The target was a helix-turn-helix transcriptional regulator.

Target sequence: MARPTPLPGRRVRGSQTGRPIMALLDLLGRRWVLRVLWELRHDSTPTFRQLQQRCDGISSSVLADRLRDLGQADLVEHAGEGYLLTGQGRTLLERLAQLDAWAADWRPKAED

Starting nanobody, numbered sequentially like the target: EVQLVESGGGLVQAGGSLRLSCVASGIIIEDNLMAWYRQPPGNERDWVATIIGSRLSYADSVKGRFTVSRDNAKNTLYLQMNSLEPEDTATYYCWDFDSYIWGQGTLVTVSS

A model of the two together, with the target as the first chain:
Amino acid sequence: MARPTPLPGRRVRGSQTGRPIMALLDLLGRRWVLRVLWELRHDSTPTFRQLQQRCDGISSSVLADRLRDLGQADLVEHAGEGYLLTGQGRTLLERLAQLDAWAADWRPKAED
Amino acid sequence: EVQLVESGGGLVQAGGSLRLSCVASGIIIEDNLMAWYRQPPGNERDWVATIIGSRLSYADSVKGRFTVSRDNAKNTLYLQMNSLEPEDTATYYCWDFDSYIWGQGTLVTVSS
């Protein structure tokens, strides 16, 4: 069953009014969304089938749903026979990469 | 064993230039998402620049003065630093997002 795409201004997980950050976190928390963004990181423009192979274990119906969500969010676009990140999608991936680098050094609270 | 080794740091006068190198071994860095970070004395690591495929991005504080590049034949990431300022004084690190490792760092000291 397809769920509505979490977008700013819509009721989303954690926000009845659809605060942009909560809409983004709801979208990114959906299974495979972060993986699809990651697999589109290169200059290549993989086809649906190639992207499915890169996202090992994803079903065709789930990948189609994720690509629709990412398309409605203007993070991924379809061009010719392939998919690529939009300008906003590339900027988002850059911010996620910076968060990832921060997380690599993240430490739990140290005891004296 | 996977390693990143930074070099090229040193003492330089304000207005001067340095070129840092990050030589990778045990991995091929072509097309990897990689970044330069710097850690000023007594401070947190700050993002400097990112390369992903052919795309480059820079922190506002270094735009127009620093250039990142990659030489795939030498498996090496570079940071060309021009118009250096005392505020650029830091230990500079390279980071590879695909292998999730830091280099050991190379110290840059910019004197007035």

Structures and outcomes alike were computed rather than measured, with each substitution's effect inferred from how a structure prediction model scored the interface.

The first variant was Y100L, in the nanobody's CDR3. The tyrosine had rested against the target's D100 and A104, hydrogen bonding to both the side chain and the backbone of that aspartate. The substitution was predicted to be very harmful. The model could no longer place the nanobody reliably, perhaps because leucine has neither a broad ring to lay on the helix nor a hydroxyl to bond with it.

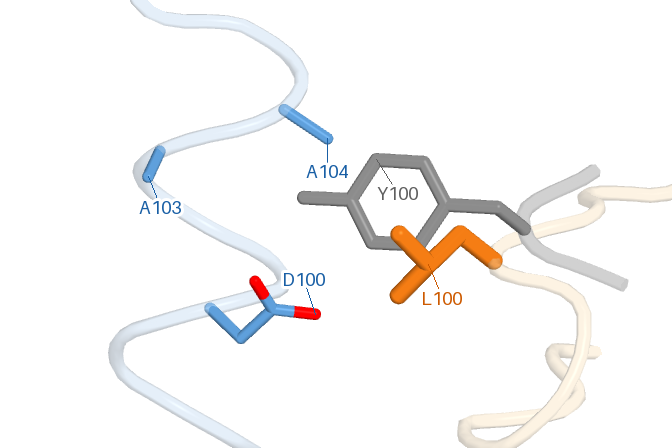
Y100L beside the target's D100, A103 and A104, with the old side chain in gray, the new one in orange and target residues in blue. Dashes in these pictures mark polar contacts in a single prediction; the discussion ignores those that don't recur across predictions.

T50N/G53V/R55L altered CDR2 of the starting design. T50 had made no consistent contact, G53 had grazed the target's D43, and R55 had formed a salt bridge with D43 while lying against the target's R90. This variant was inferior by the score. Its binding position was uncertain, and although the lost salt bridge was a plausible cause, the other substitutions could have contributed.

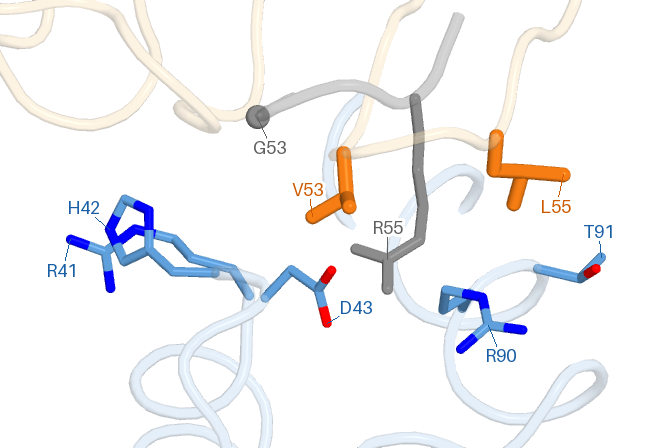
R55L and G53V near the target's R41, H42, D43 and R90.

I52L exchanged a CDR2 residue that leaned on the target's R41 for its isomer. It was predicted to be harmless, with no real gain either, so the starting design remained the running best. Leucine met R41 as isoleucine had, though the nanobody's L33 lost touch with the target's A97. Either hydrophobic shape seemed able to cover the arginine's nonpolar stalk.

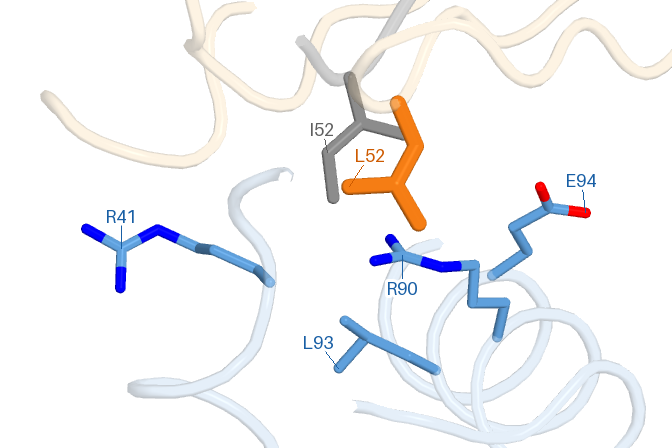
I52L with the target's R41, R90, L93 and E94.

W95M/Y100F changed two aromatic residues in CDR3. W95 had covered the target's A101 and A104, next to where Y100 bonded to the target's D100. Together the substitutions were predicted to diminish binding sharply, and no dependable complex emerged. Alanines leave a low, open patch on a helix that a wide tryptophan ring can cover well, while phenylalanine lacks tyrosine's hydroxyl. Either loss might have been responsible.

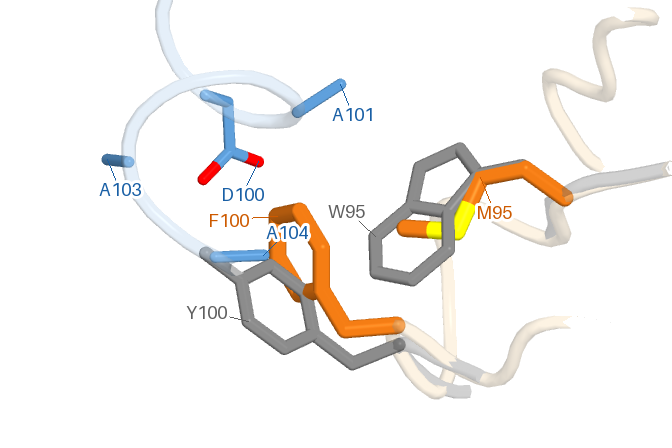
Y100F and W95M laid onto the earlier design's pose, by the target's D100, A101, A103 and A104.

Next came I52L/G53D/S57R, all in CDR2. I52 had lain against the target's R41, G53 had only brushed D43, and S57 had hydrogen bonded to E94. The combination was superior by the score and became the running best.

R57 now made a salt bridge with the target's E94, and D53 hydrogen bonded to the target's H42 and the backbone of D43, despite sitting near that aspartate's negative charge. L52 stayed on R41. Elsewhere, the nanobody's L33 traded the target's A97 for W38, and its D31 and S54 lost backbone hydrogen bonds to H42 and D43. Since I52L alone had been neutral, the gain probably came from the new polar contacts, though their shares could not be separated.

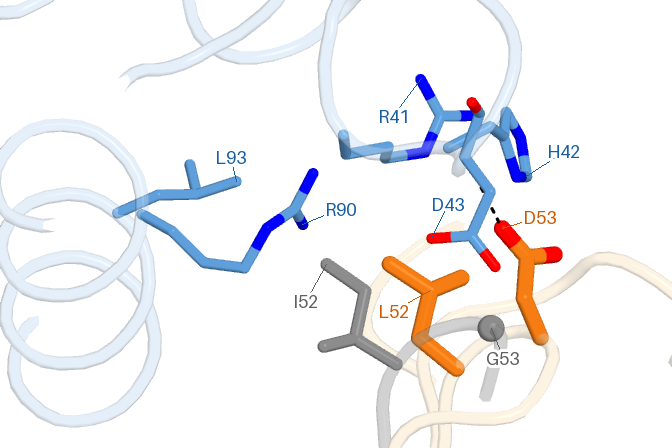
G53D and I52L among the target's R41, H42, D43, R90 and L93.

L52I/R57D was built on that new design, where L52 touched the target's R41 and R57 paired with E94. It was predicted to be harmful. I52 touched both R41 and H42, but D57 set a negative charge beside E94. With leucine and isoleucine having looked interchangeable, turning attraction into repulsion at position 57 was the likelier explanation.

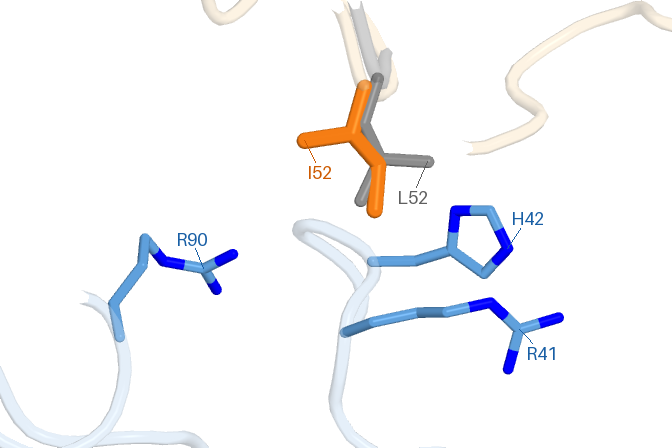
L52I next to the target's R41, H42 and R90.

D31Q/D53G/D98W replaced an aspartate in each CDR. D31 had skimmed the target's H42, D53 had bonded to H42 and D43, and D98 had sat against W38 while forming a salt bridge with R41. The variant was far inferior by the score, and the model found no convincing way to dock it. The starting design had docked with glycine at 53, which cast suspicion on the other changes, especially the exchange of R41's charged partner for a bulky ring.

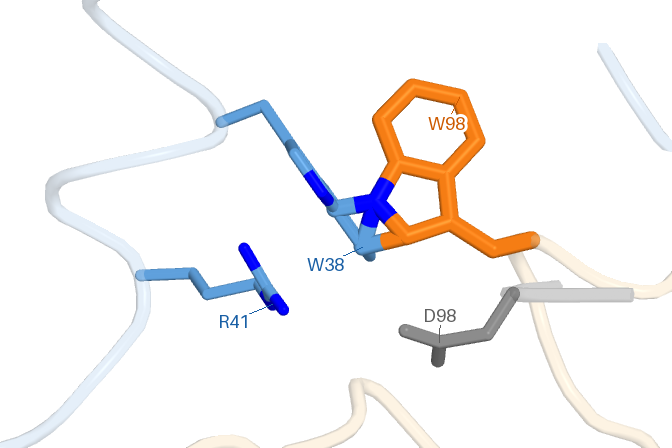
D98W beside the target's W38 and R41.

Y100S put a small residue in place of the tyrosine that lay over the target's D100 and A104. The predicted loss of binding was large, and the complex became uncertain. Serine retains a hydroxyl but holds it close to the backbone, probably too far from the target's D100, and offers little surface to A104. Taken with Y100L, this suggested that neither a hydrophobic side chain nor a hydroxyl alone could stand in for tyrosine.

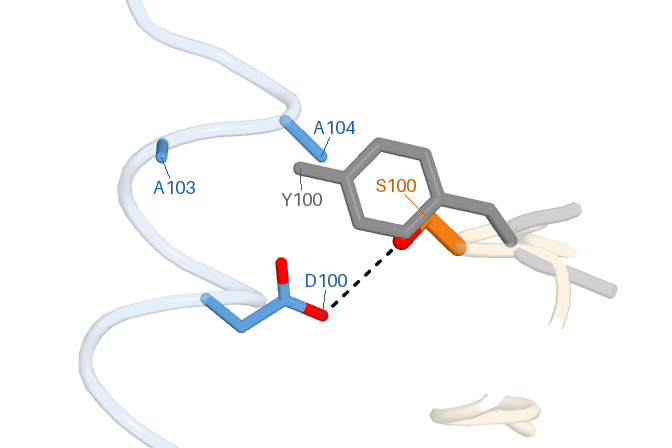
Y100S with the target's D100, A103 and A104.

In R55H/W95K/F97P, the residues replaced were the salt bridge partner of the target's D43, the tryptophan over A101 and A104, and the phenylalanine over A97 and A101. This set was predicted to be severely harmful, and it yielded no trustworthy arrangement of the chains. Histidine is shorter than arginine and mostly uncharged, lysine brings charge to a nonpolar patch, and proline constrains the backbone, so there were several possible culprits.

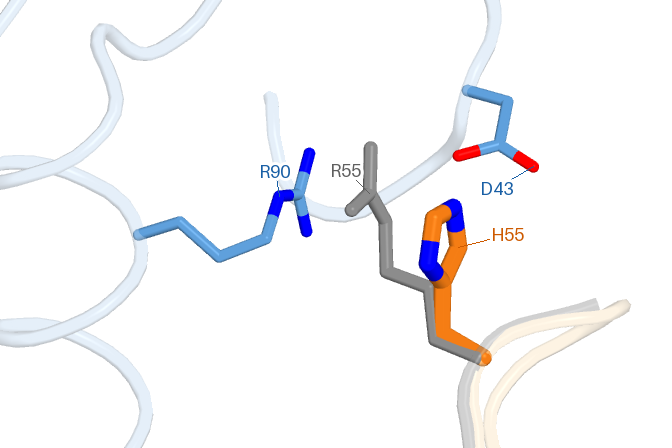
R55H laid onto the earlier design's pose, near the target's D43 and R90.

N32H changed a CDR1 residue that had no lasting contact with the target. It was predicted to boost binding and was carried forward as the running best. The histidine made no lasting contact either, although the nanobody's F97 gained one with the target's W38. An indirect effect on how the loops sat was possible, but the contacts did not really explain the gain.

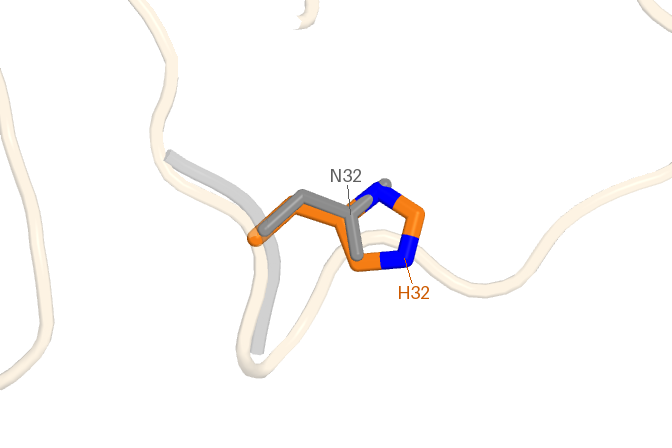
N32H, with no target residue close enough to be drawn.

D53E/S54W enlarged two neighbors in CDR2. D53 had hydrogen bonded to the target's H42 and the backbone of D43, which S54 only grazed. The pair was inferior by the score. E53 touched H42 but made neither bond, while staying close to the charge of D43, and W54 added almost no contact. The nanobody's D31 regained its backbone bond to H42. The longer glutamate may have kept the electrostatic cost of aspartate without its favorable geometry, though the tryptophan could share the blame.

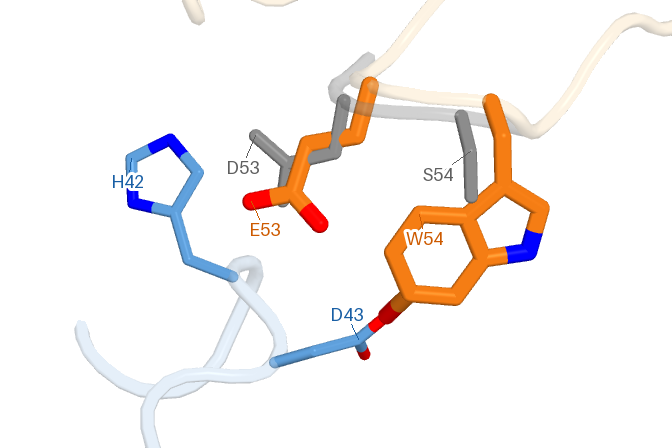
D53E and S54W by the target's H42 and D43.

L33F/L52I changed a CDR1 leucine that touched the target's W38 and a CDR2 leucine that touched R41. The variant was predicted to be helpful and took over as the running best.

F33 reached across the target's W38, R41, L93 and A97, while I52 kept the contact with R41. The nanobody's S54 also recovered hydrogen bonds to D43, and D53 settled against H42. A larger, flat ring plausibly filled this mostly hydrophobic site better than leucine. The earlier neutral swap at 52 pointed toward F33 as the main contributor, but L33F was not tried alone.

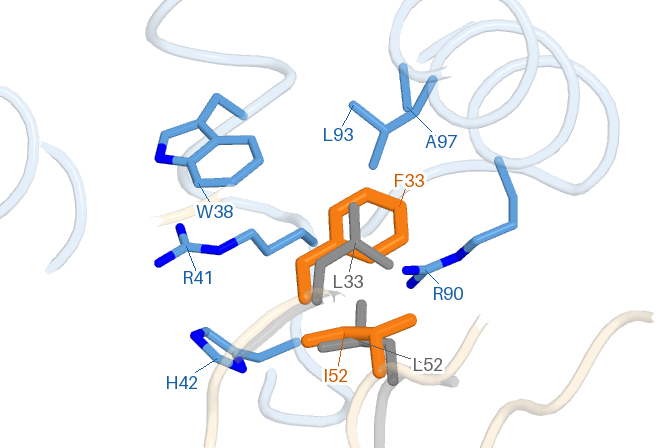
L33F and L52I amid the target's W38, R41, H42, R90, L93 and A97.

D53N/R55S/D98S neutralized three charged residues: D53 at the target's H42 and D43, R55 paired with D43, and D98 paired with R41. Predicted binding fell steeply, and the nanobody's placement became unreliable. Removing salt bridges from both CDR2 and CDR3 may have left too little to orient it against the target's R41 to D43 loop.

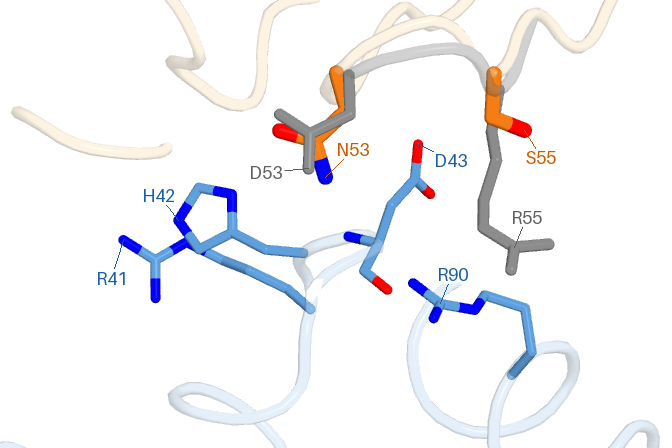
D53N and R55S laid onto the earlier design's pose, with the target's R41, H42, D43 and R90.

D53G/R57T/S99N replaced the aspartate bonded to the target's H42 and D43, the arginine paired with E94, and a CDR3 serine with no regular contact. It was predicted to diminish binding. G53 hardly reached D43, T57 made a hydrogen bond to E94 in place of the salt bridge, and N99 stayed clear of the target. The nanobody's R55 swung from D43 to E94, and D31 swapped its packing on H42 for a backbone bond. One reading was that R57 had kept E94 occupied, leaving R55 free for D43.

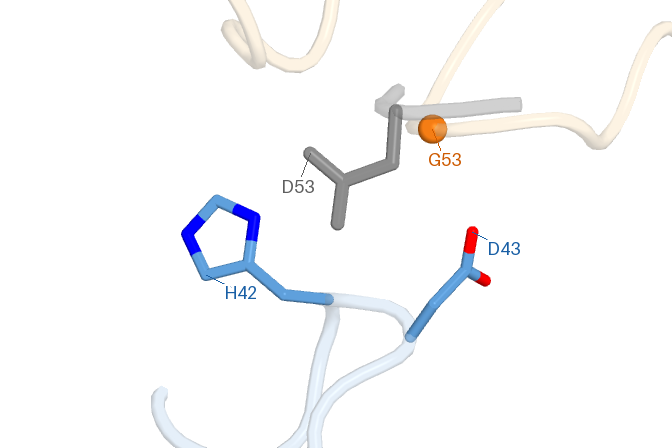
D53G near the target's H42 and D43.

D53S/S54Y/R55L rewrote three consecutive CDR2 residues, all of which had hydrogen bonds or a salt bridge to the target's D43. By the score, it was greatly inferior. S53 and Y54 only skimmed the loop, and L55 lost steady contact. The nanobody's D31 and T50 picked up bonds to H42 and E94, but R57 came near the target's positively charged R95. In addition, the nanobody's Y100 lost its bond to the backbone of the target's D100, and W102 lost hold of A101 and D105. Releasing the loop seemed to have shifted the whole interface.

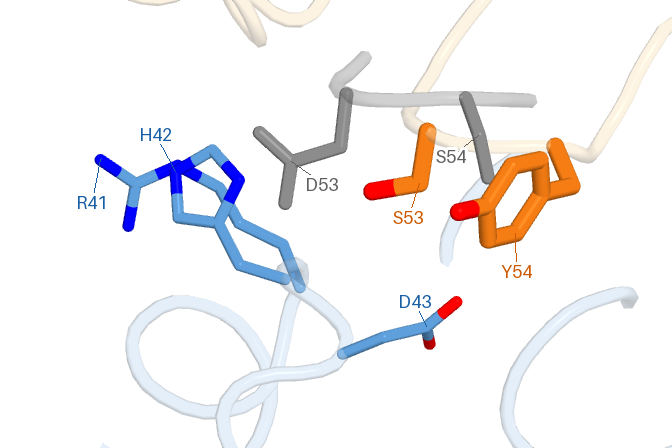
D53S and S54Y alongside the target's R41, H42 and D43.

F97T/D98M changed adjacent CDR3 residues. F97 had spanned the target's W38, A97 and A101, and D98 had touched W38 and paired with R41. The substitutions were predicted to do great harm, and the model could not settle on a complex. Threonine was probably too small to cover the same surface, and methionine cannot form a salt bridge, but the two effects were not separated.

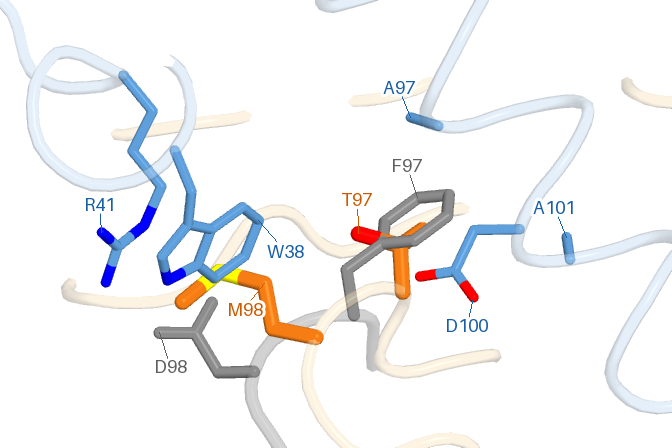
F97T and D98M laid onto the earlier design's pose, near the target's W38, R41, A97, D100 and A101.

R55D reversed the charge of the residue that paired with the target's D43 and lay against its R90. It was predicted to diminish binding strongly. D55 only brushed R90, and contacts were lost between the nanobody's F33 and the target's R41, between Y37 and Q98, and between S54 and D43 through a backbone bond. Although an acid might seem a natural partner for R90, arginine's reach and its pairing with D43 apparently mattered more.

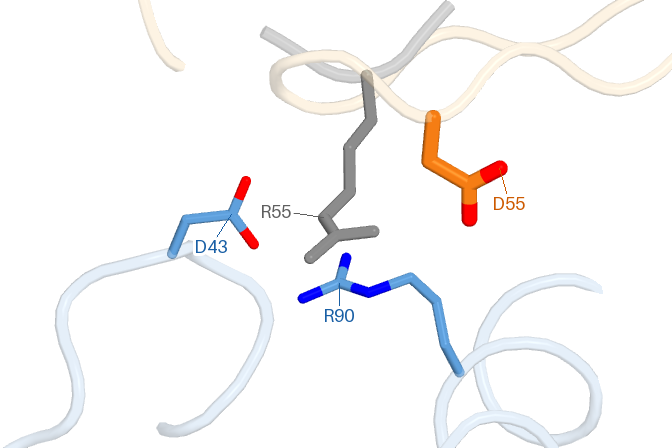
R55D with the target's D43 and R90.

F33R put arginine in place of the ring that contacted the target's W38, R41, L93 and A97. The variant was far inferior by the score and had no well-defined binding position. A positive charge likely suited neither the hydrophobic surroundings nor the neighboring R41, whereas leucine and phenylalanine had both been accommodated.

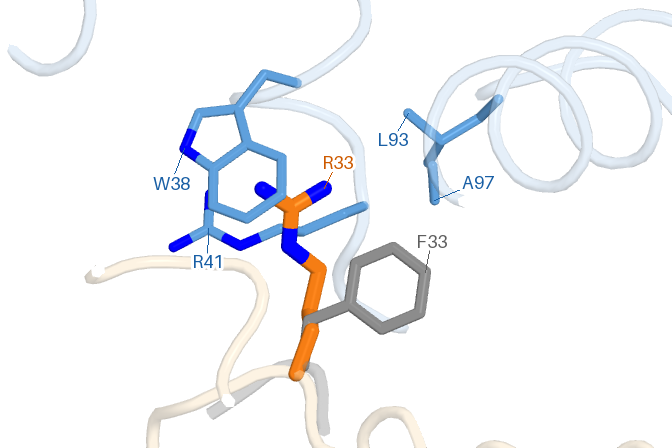
F33R laid onto the earlier design's pose, among the target's W38, R41, L93 and A97.

The best design overall carried N32H/L33F/G53D/S57R, with position 52 back at its original isoleucine. It was far superior to the start by the score, and its interface was predicted with confidence.

Final nanobody: EVQLVESGGGLVQAGGSLRLSCVASGIIIEDHFMAWYRQPPGNERDWVATIIDSRLRYADSVKGRFTVSRDNAKNTLYLQMNSLEPEDTATYYCWDFDSYIWGQGTLVTVSS

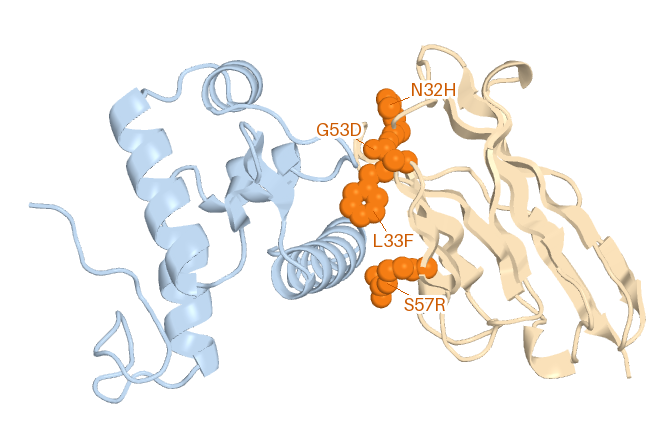
The final complex, with the target in pale blue, the nanobody in pale orange and side chains that differ from the start as orange spheres.

For this target, the predictions favored aromatic side chains over the helical surface: the nanobody's F33 at W38, L93 and A97, its W95 and F97 along the alanines, and its Y100 bonded to the target's D100. Around them they favored matched charges, with the nanobody's R55 on the target's D43, R57 on E94 and D98 on R41, plus a short aspartate at 53 bonding to the loop at H42. Position 52 accepted isoleucine or leucine, and histidine was preferred at 32 for unclear reasons. The framework's Y37, R45, W47 and W102 met the target's Q98, A101 and D105, but were never varied.

The clearest things to avoid, by these predictions, were leucine or serine at 100, an acid at 55 and arginine at 33, each tested alone. An acid at 57, bulkier residues at 53 and 54, and the loss of W95, F97 or D98 also looked unfavorable, though that evidence came from combined substitutions.